Researcher: The target is a GntR family transcriptional regulator from Burkholderiaceae, possibly just one domain of it.

Its sequence is: MKEVVENHRSKNADAEARTPGSLGLQTAAGAIYERLRVDIISCGLPPGFKLRLNDISKRYGCGPIPIREALSRLAAEALVVYSNQKGFAVAPVSTKSLMDLAQARAWTSEVAMREAVLRGDDEWEERVLLSYHRLSKVHRYSSENPRVVNPLYDRPHREFHKALFSGCGSEWMIDACMHLFDHAERYRNLSRHAVVLPRENEHKLMVDAALARNVEEAVRLIQQHVLLTAQIVRENS

The starting minibinder, 72 residues long, is: MTEEEELKYEIGRNIAKAAFAAALIYQLLLELIDDDDDEEEKKAYELYQKIYSALDELYAYAAREFGVKSNI

Computed backbone of the complex, before any changes:
């Protein structure tokens, strides 16, 4: 764990530091939050990894106040845990938590997909088609080095799932579904190279069912999709 | 599924299970390591990364030679 980022000590950084702290704290904390979040969800910072302020300060080149703010935001999302004895750490994983998460996703995705297919308008259809098109242009793994996950895949993948749910008429439901999606992505990324995905066209089948307004097929497909990771790492196998 | 497709699925599934098990072992080791023992934490992390890298290599081999979860 000697991978620390040296603190920035340039004279230009000193000039920037004269700005009132509230603006600098928001900008720095937001940037640290996004970087940590990406690293946690991708499992570049693995489950249980201890998040020490000094190590983070060296790694990202910033002071402790914006780091603590970023960690508090991540803790509110349950991507980070805090204890008085151990401080901050990346949220742990477990088989029990994976099964619980998969069930919650199956319930919420059923409702969100049903309502999206029933209520979605022409603009929703356009969002689904566009997000699917963007996703279809990106391979999940590099063809040149299959040990390297394609960094361009995760955002289109997330946006496609969000677009599907976006017709449901409730920002609260969309946010809940995407919160659970991000937690489930951690489990997928933990075993990303080893997961045998369904046929390449699974996302296409969801689009076809949704746009044909075939509610029961769309619901069946999204439920099958969200349960996949739990099926793969099930204890009884 | 054909028998060949079933074998490819089981290979991928078992690699996924191994990756998940390695992560569980790592986080349990972190519970046993004292918070002020940076050297032991570093050792545990390095060993975990070696396991994960080896599983990546095993997956790459399976993908290249047999089409297990290739970008095909």
């Amino acid at each position: 764990m000697k991978e620390v980022v040296e603190n920035h000590r340039s004279k230009n950084a000193d000039a920037e530091a004269r700005t009132p702290g509230s603006l600098g704290l928001q900008t720095a904390a937001g940037a640290i939050y996004e970087r940590l979040r990406v690293d946690i969800i991708s499992c570049g910072l693995p489950p249980g990894f201890k998040l020490r302020l000094n190590d983070i300060s060296k790694r990202y080149g910033c002071g402790p106040i914006p780091i603590r703010e970023a960690l508090s935001r991540l803790a509110a999302e349950a991507l980070v845990v805090y204890s008085n004895q151990k401080g901050f750490a990346v949220a742990p994983v477990s088989t029990k938590s994976l099964m619980d998460l998969a069930q919650a996703r199956a319930w919420t995705s059923e409702v969100a997909m049903r309502e999206a297919v029933l209520r979605g308008d022409d603009e929703w259809e356009e969002r689904v088609l566009l997000s699917y098109h963007r996703l279809s242009k990106v391979h999940r793994y590099s063809s040149e080095n299959p040990r390297v996950v394609n960094p361009l895949y995760d955002r289109p993948h997330r946006e496609f799932h969000k677009a599907l749910f976006s017709g449901c008429g409730s920002e609260w439901m969309i946010d809940a579904c995407m919160h659970l999606f991000d937690h489930a992505e951690r489990y997928r990324n933990l075993s990303r190279h080893a997961v045998v995905l369904p046929r390449e066209n699974e996302h296409k089948l969801m689009v076809d069912a949704a746009l044909a307004r075939n509610v029961e097929e769309a619901v069946r497909l999204i439920q099958q999709h969200v349960l996949l990771t739990a099926q793969i790492v099930r204890e009884n196998s | 599924m054909t028998e060949e497709e079933e074998l490819k699925y089981e290979i991928g599934r078992n690699i996924a299970k191994a990756a998940f098990a390695a992560a569980l072992i790592y986080q349990l080791l972190l519970e046993l390591i004292d918070d002020d023992d940076d050297e032991e934490e570093k050792k545990a992390y390095e060993l975990y990364q070696k396991i994960y890298s080896a599983l990546d290599e095993l997956y790459a081999y399976a993908a290249r030679e047999f089409g297990v979860k290739s970008n095909i």

What is the site like?

Modeller: The binder's two helices cover nonpolar target residues, including P46, F49, V93 and L190, bordered by the basic K50, R52, R147 and R192. Every structure and outcome here is a computed prediction, not a lab measurement.

Researcher: Does the A23H/L30K/Y48R/D56K candidate improve on the starting binder?

Modeller: No, predicted binding declines sharply. The original residues touch the target's L190, G48, P46 and H193, respectively. The candidate has no reliable pose to interpret, though adding positive charge probably suits this basic site poorly.

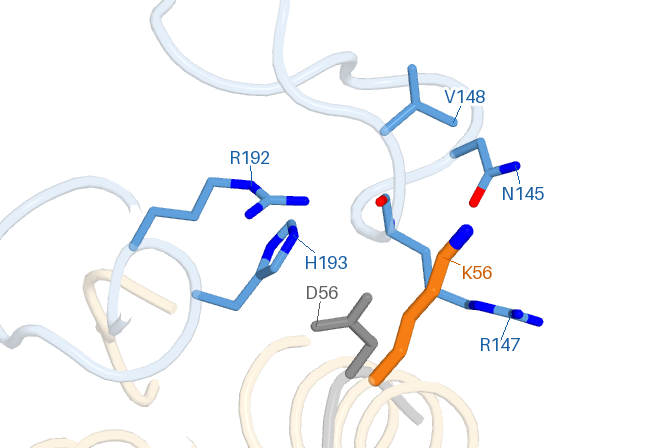
D56K laid onto the earlier pose near target R147, R192 and H193, with the old side chain gray, the new orange and target residues blue. Throughout, dashed lines are the polar contacts of just the one model drawn; the text follows the consensus of the predictions, so the two can differ.

Researcher: How does I15L/L30M compare with the running best?

Modeller: It probably outperforms it, and becomes the running best. In helix 1, position 15 shifts from target A194 to H193, while the longer, flexible methionine keeps target G48 and reaches K50. Binder N71 also gains contact with target V196. Either edit could be responsible.

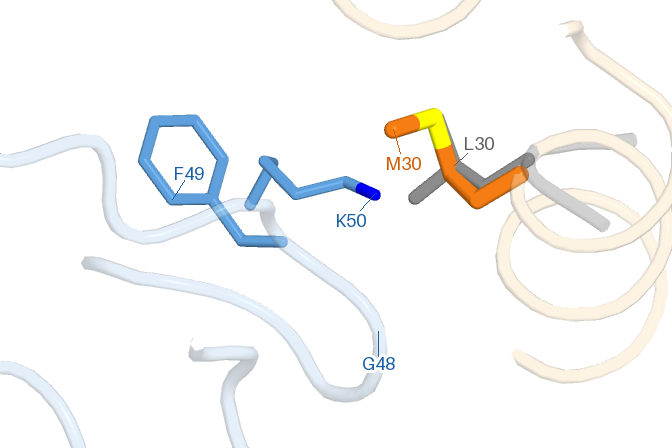
L30M beside target G48, F49 and K50.

Researcher: Is A19V/F20W/S53D/S70A predicted to be the better binder?

Modeller: Yes, predicted better, and all four edits carry forward. Tryptophan keeps much of phenylalanine's packing, against target V93, Y187, L190 and V233, and adds a hydrogen bond to S191. That may help, though it isn't isolated. Positions 19 and 53 make little or no contact. In the binder's tail, A70 stays against target Y141 and H193 without serine's hydrogen bonds.

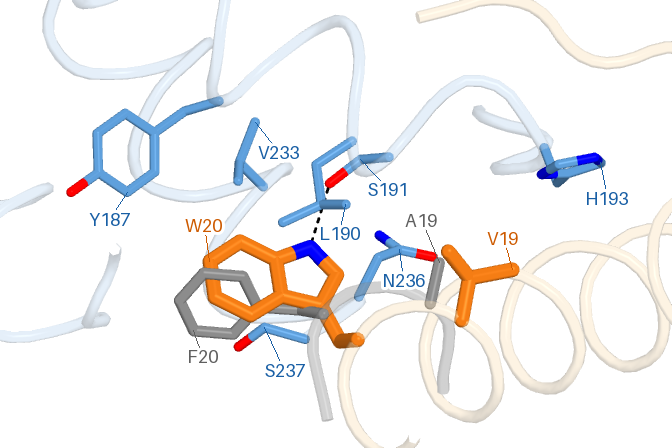
F20W and A19V near target Y187, L190, S191 and V233.

Researcher: Suppose I claim A70R/N71R beats the running best. Do you agree?

Modeller: I disagree; it is predicted to bind far worse. Binder R71 keeps its backbone bond to target A194 and packs more widely, but R70 leaves target H193 and sits close to R192. Repulsion between those like charges may outweigh the added packing.

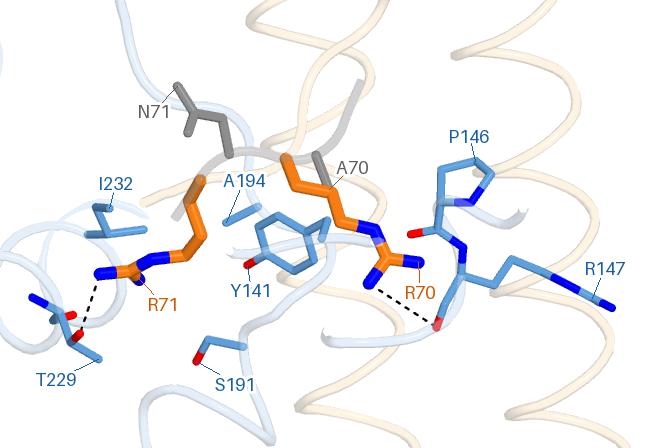
N71R and A70R among target Y141, P146, R147 and A194.

Researcher: Does A16Q/A70N/I72E improve binding?

Modeller: No, modelled binding falls steeply. The binder's terminal I72 nestles among target R188, S191, A194, I232 and V233, whereas glutamate touches only R140, suggesting a vacated nonpolar pocket. Binder Q16 also loses target N236, and binder N70 trades its packing for a hydrogen bond to the target's P146 backbone.

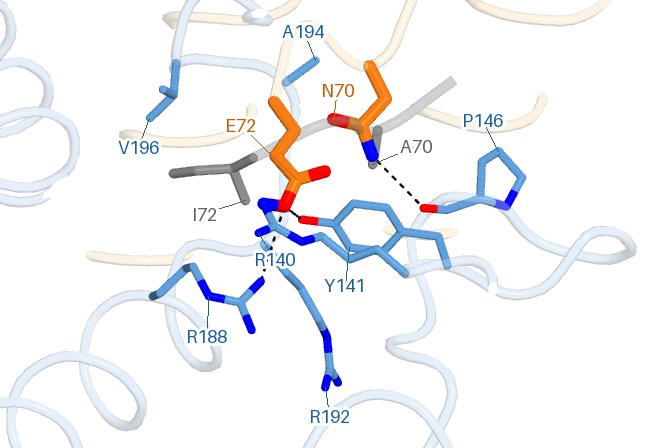
I72E and A70N near target R140, Y141, P146 and R188.

Researcher: Evaluate Y26T/Y45R/A70H against the running best.

Modeller: It probably underperforms by a wide margin. Both tyrosines cover target P46 and F49, and the alanine lies against target Y141 and H193. Stripping two rings from a nonpolar patch is a plausible cause, but no dependable pose shows the new contacts.

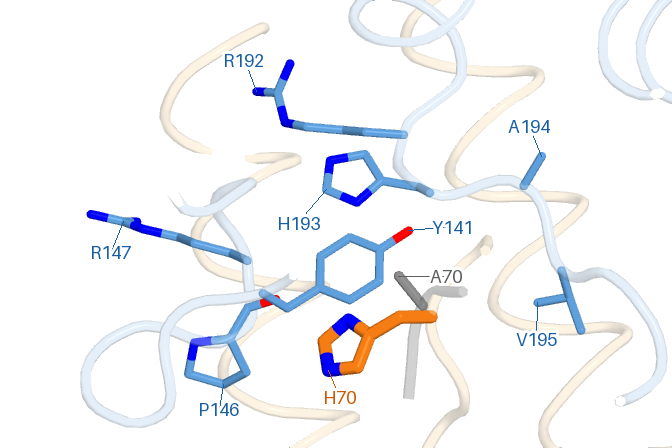
A70H with target Y141, R192 and H193.

Researcher: Is A16S/Y45F/I72L expected to bind better?

Modeller: Yes, predicted better, making it the running best. Serine keeps alanine's packing and adds a hydrogen bond to the backbone of target N236. Phenylalanine still covers target P46 and F49, so the hydroxyl looks dispensable. Leucine stays in the terminal pocket, its backbone gaining a bond to target Y141. The credit can't be divided among them.

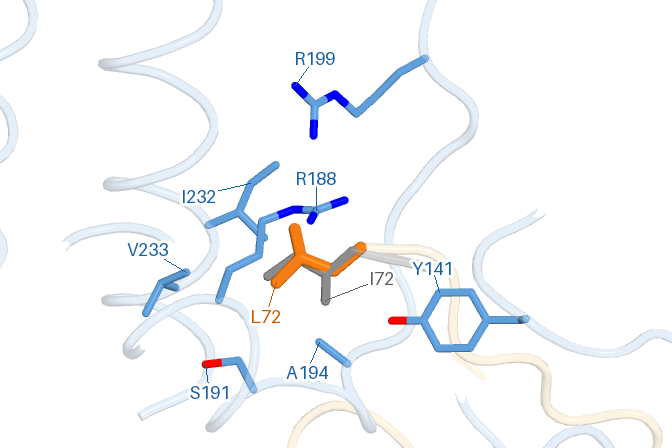
I72L among target Y141, R188, S191, A194 and I232.

Researcher: My claim is that V68L/A70M/L72D binds better. Agree or disagree?

Modeller: Disagree; it is computed to bind worse. The new leucine gains packing against target V195, and methionine exchanges target H193 for P146. Aspartate, however, gives up the terminal pocket and only grazes target R140. Binder N71 also loses its bonds to target A194 and V196, suggesting a loosened tail.

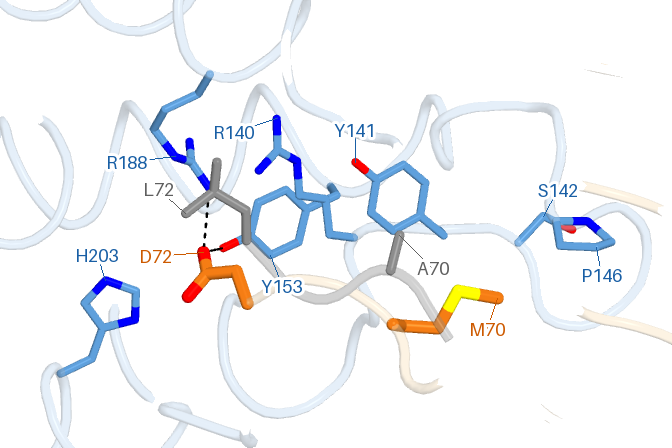
L72D and A70M near target R140, Y141 and P146, with the old binder laid onto the new pose.

Researcher: Is binding improved by D35V/D38S/E57Q/N71R?

Modeller: No, it is predicted to decline. Removing the acids at binder positions 35 and 38 breaks salt bridges to target K50 and R52, a likely cost. Binder E57 has little contact to lose. Arginine at 71 gains a backbone bond to target R140 but drops asparagine's bond to target V196.

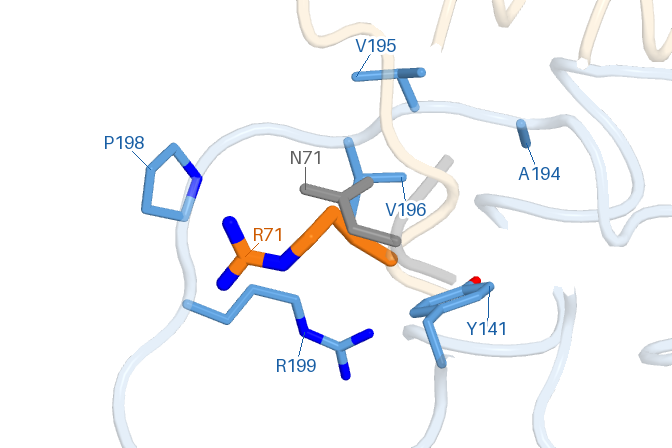
N71R beside target A194, V195 and V196.

Researcher: What does A23V/E41Q do to this binder?

Modeller: It probably matches the running best, which stays. The larger valine reaches target P47 and L190. Glutamine replaces salt bridges to target K50 and R52 with a hydrogen bond to R52. Gain and loss may cancel, or both may be small.

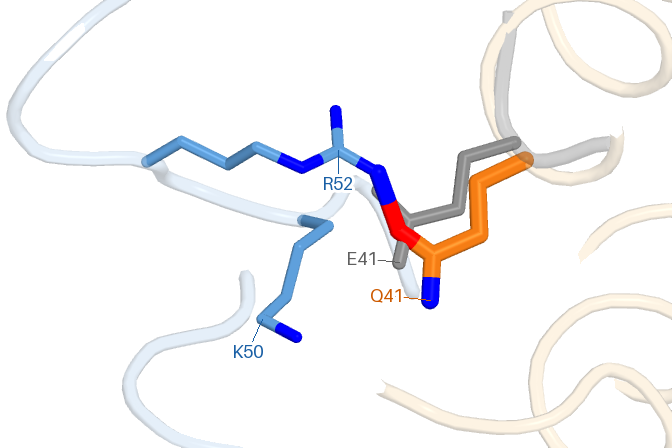
E41Q facing target K50 and R52.

Researcher: Would Y9W/I33F/E41G/D56T be the better binder?

Modeller: No, predicted much worse. Tryptophan adds a bond to target V195 and contact with V196, but position 33 loses its backbone bond to target K86. Glycine and threonine give up salt bridges to target K50, R52 and R147. Glycine may also destabilize helix 2.

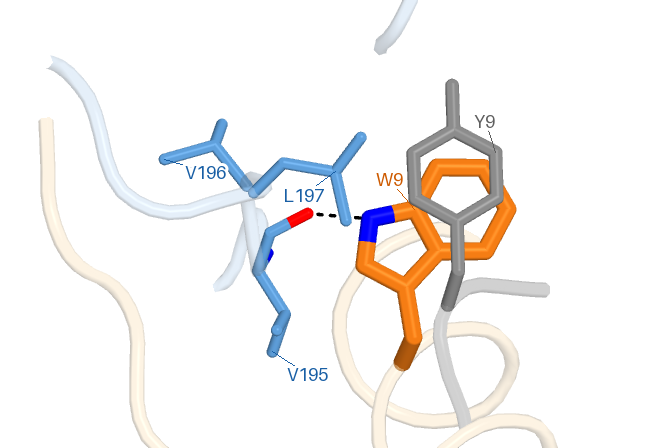
Y9W beside target V195, V196 and L197.

Researcher: Would you agree that Y52D/L72I beats the running best?

Modeller: No, predicted binding is about equal, so neither edit is kept. Aspartate turns tyrosine's hydrogen bond with target R192 into a salt bridge, while losing contact with H193. Isoleucine fills much the same pocket as leucine, which suggests either branched side chain fits.

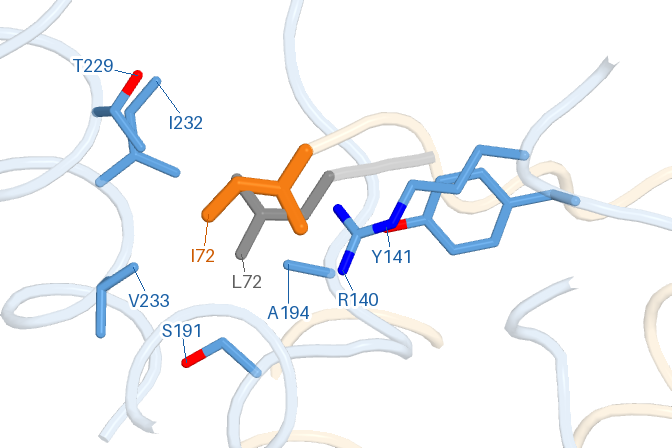
L72I among target S191, A194, I232 and V233.

Researcher: Does D35Y/F45V strengthen binding?

Modeller: No, modelled binding weakens. Tyrosine spreads across target K50, R52, K86 and G87, but K50 loses its salt bridges to both binder D35 and E41. The smaller valine keeps target F49 and no longer reaches P46. Either loss could matter.

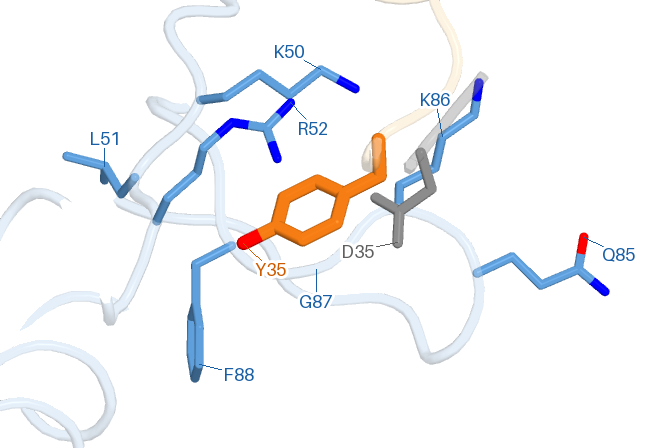
D35Y near target K50, R52, K86 and G87.

Researcher: How does L15E/A70L fare?

Modeller: It probably falls far short of the running best. Glutamate forms a salt bridge with target R192 where leucine made little contact, and the leucine at 70 adds target P146. Those gains don't explain the result. Crowding is possible, since binder Y52 and Y59 lose target H193 and P146, respectively.

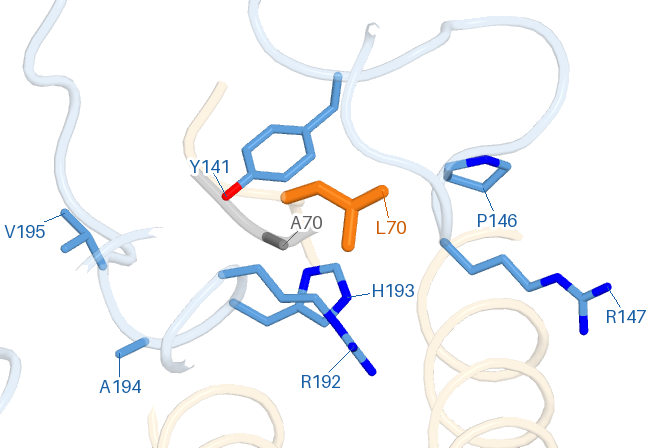
A70L beside target Y141, P146 and H193.

Researcher: Do the predictions favor E41Y/Y59D/A70V?

Modeller: No, it is predicted worse. Tyrosine at 41 still touches target K50 but cannot form glutamate's salt bridges. Aspartate at 59 leaves target P146 and pairs with R147, while binder D56 loses that pairing, so the bridge seems merely relocated. Valine adds contacts with target R147 and R192 without rescuing the candidate.

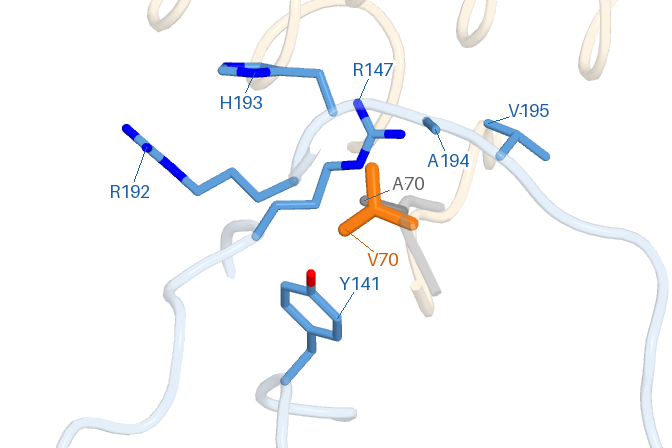
A70V among target Y141, R147, R192 and H193.

Researcher: I propose that G12S/A70S binds better. Do you agree?

Modeller: I disagree; it is expected to bind worse. Serine at 12 presses against target V195, which glycine only skims. Serine at 70 adds hydrogen bonds to target Y141 and the R192 and A194 backbones. The contacts don't explain the decline, though burying hydroxyls costs their bonds to water.

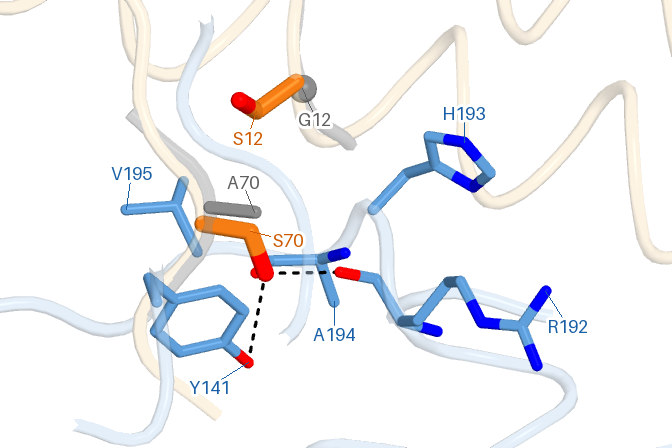
A70S and G12S near target Y141, R192, A194 and V195.

Researcher: Does Y9D/L24Q improve on the running best?

Modeller: No, predicted binding drops greatly. Aspartate loses most of tyrosine's packing against target V195, while position 24 hardly meets target V93 in either form. Binder R13 and K17 lose bonds to target E235 and S237, so helix 1 may sit less securely.

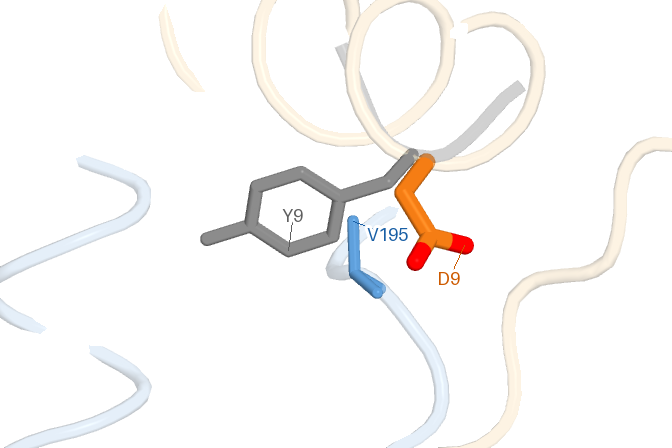
Y9D next to target V195.

Researcher: Assess S16K/Y26A/D37Y/K69F against the running best.

Modeller: It probably underperforms badly, and its placement is too uncertain to read contacts from. Lysine may not fit where serine lies against target A194 and N236, and alanine removes a ring from target P46 and F49. Binder D37 and K69 make only marginal contact beforehand.

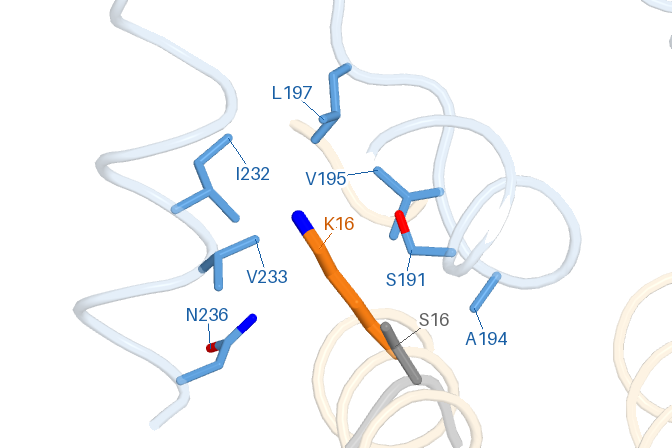
S16K with target S191, A194 and N236.

Researcher: Which design is best overall?

Modeller: The one carrying I15L/A16S/A19V/F20W/L30M/Y45F/S53D/S70A/I72L. It is predicted to bind far better than the start, with a confidently modelled interface.

Its sequence is: MTEEEELKYEIGRNLSKAVWAAALIYQLLMELIDDDDDEEEKKAFELYQKIYDALDELYAYAAREFGVKANL

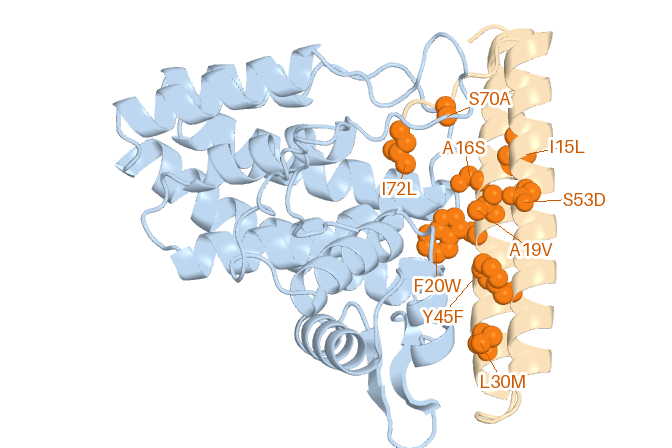
The final complex, with the target pale blue, the binder pale orange and side chains that differ from the start as orange spheres.

Researcher: What does this target want from a binder?

Modeller: The predictions favor nonpolar anchors flanked by acids, though each preference is inferred from grouped edits. Binder W20 covers the target patch around Y187, L190 and V233. Aromatic rings at binder positions 26 and 45 cover target P46 and F49, and another at 9 meets target V195. Leucine or isoleucine at 72 fills the pocket by target A194 and I232.

Binder D35, D38 and E41 pair with target K50 and R52, although glutamine at 41 is tolerated alongside A23V, and binder D56 pairs with target R147. Small side chains are favored where the chains come close: glycine at 12, serine at 16 and alanine at 70.

The predictions argue against adding positive charge near the basic border, putting an acid at 72, shrinking the aromatic anchors or enlarging position 70, even when the substitute makes extra contacts.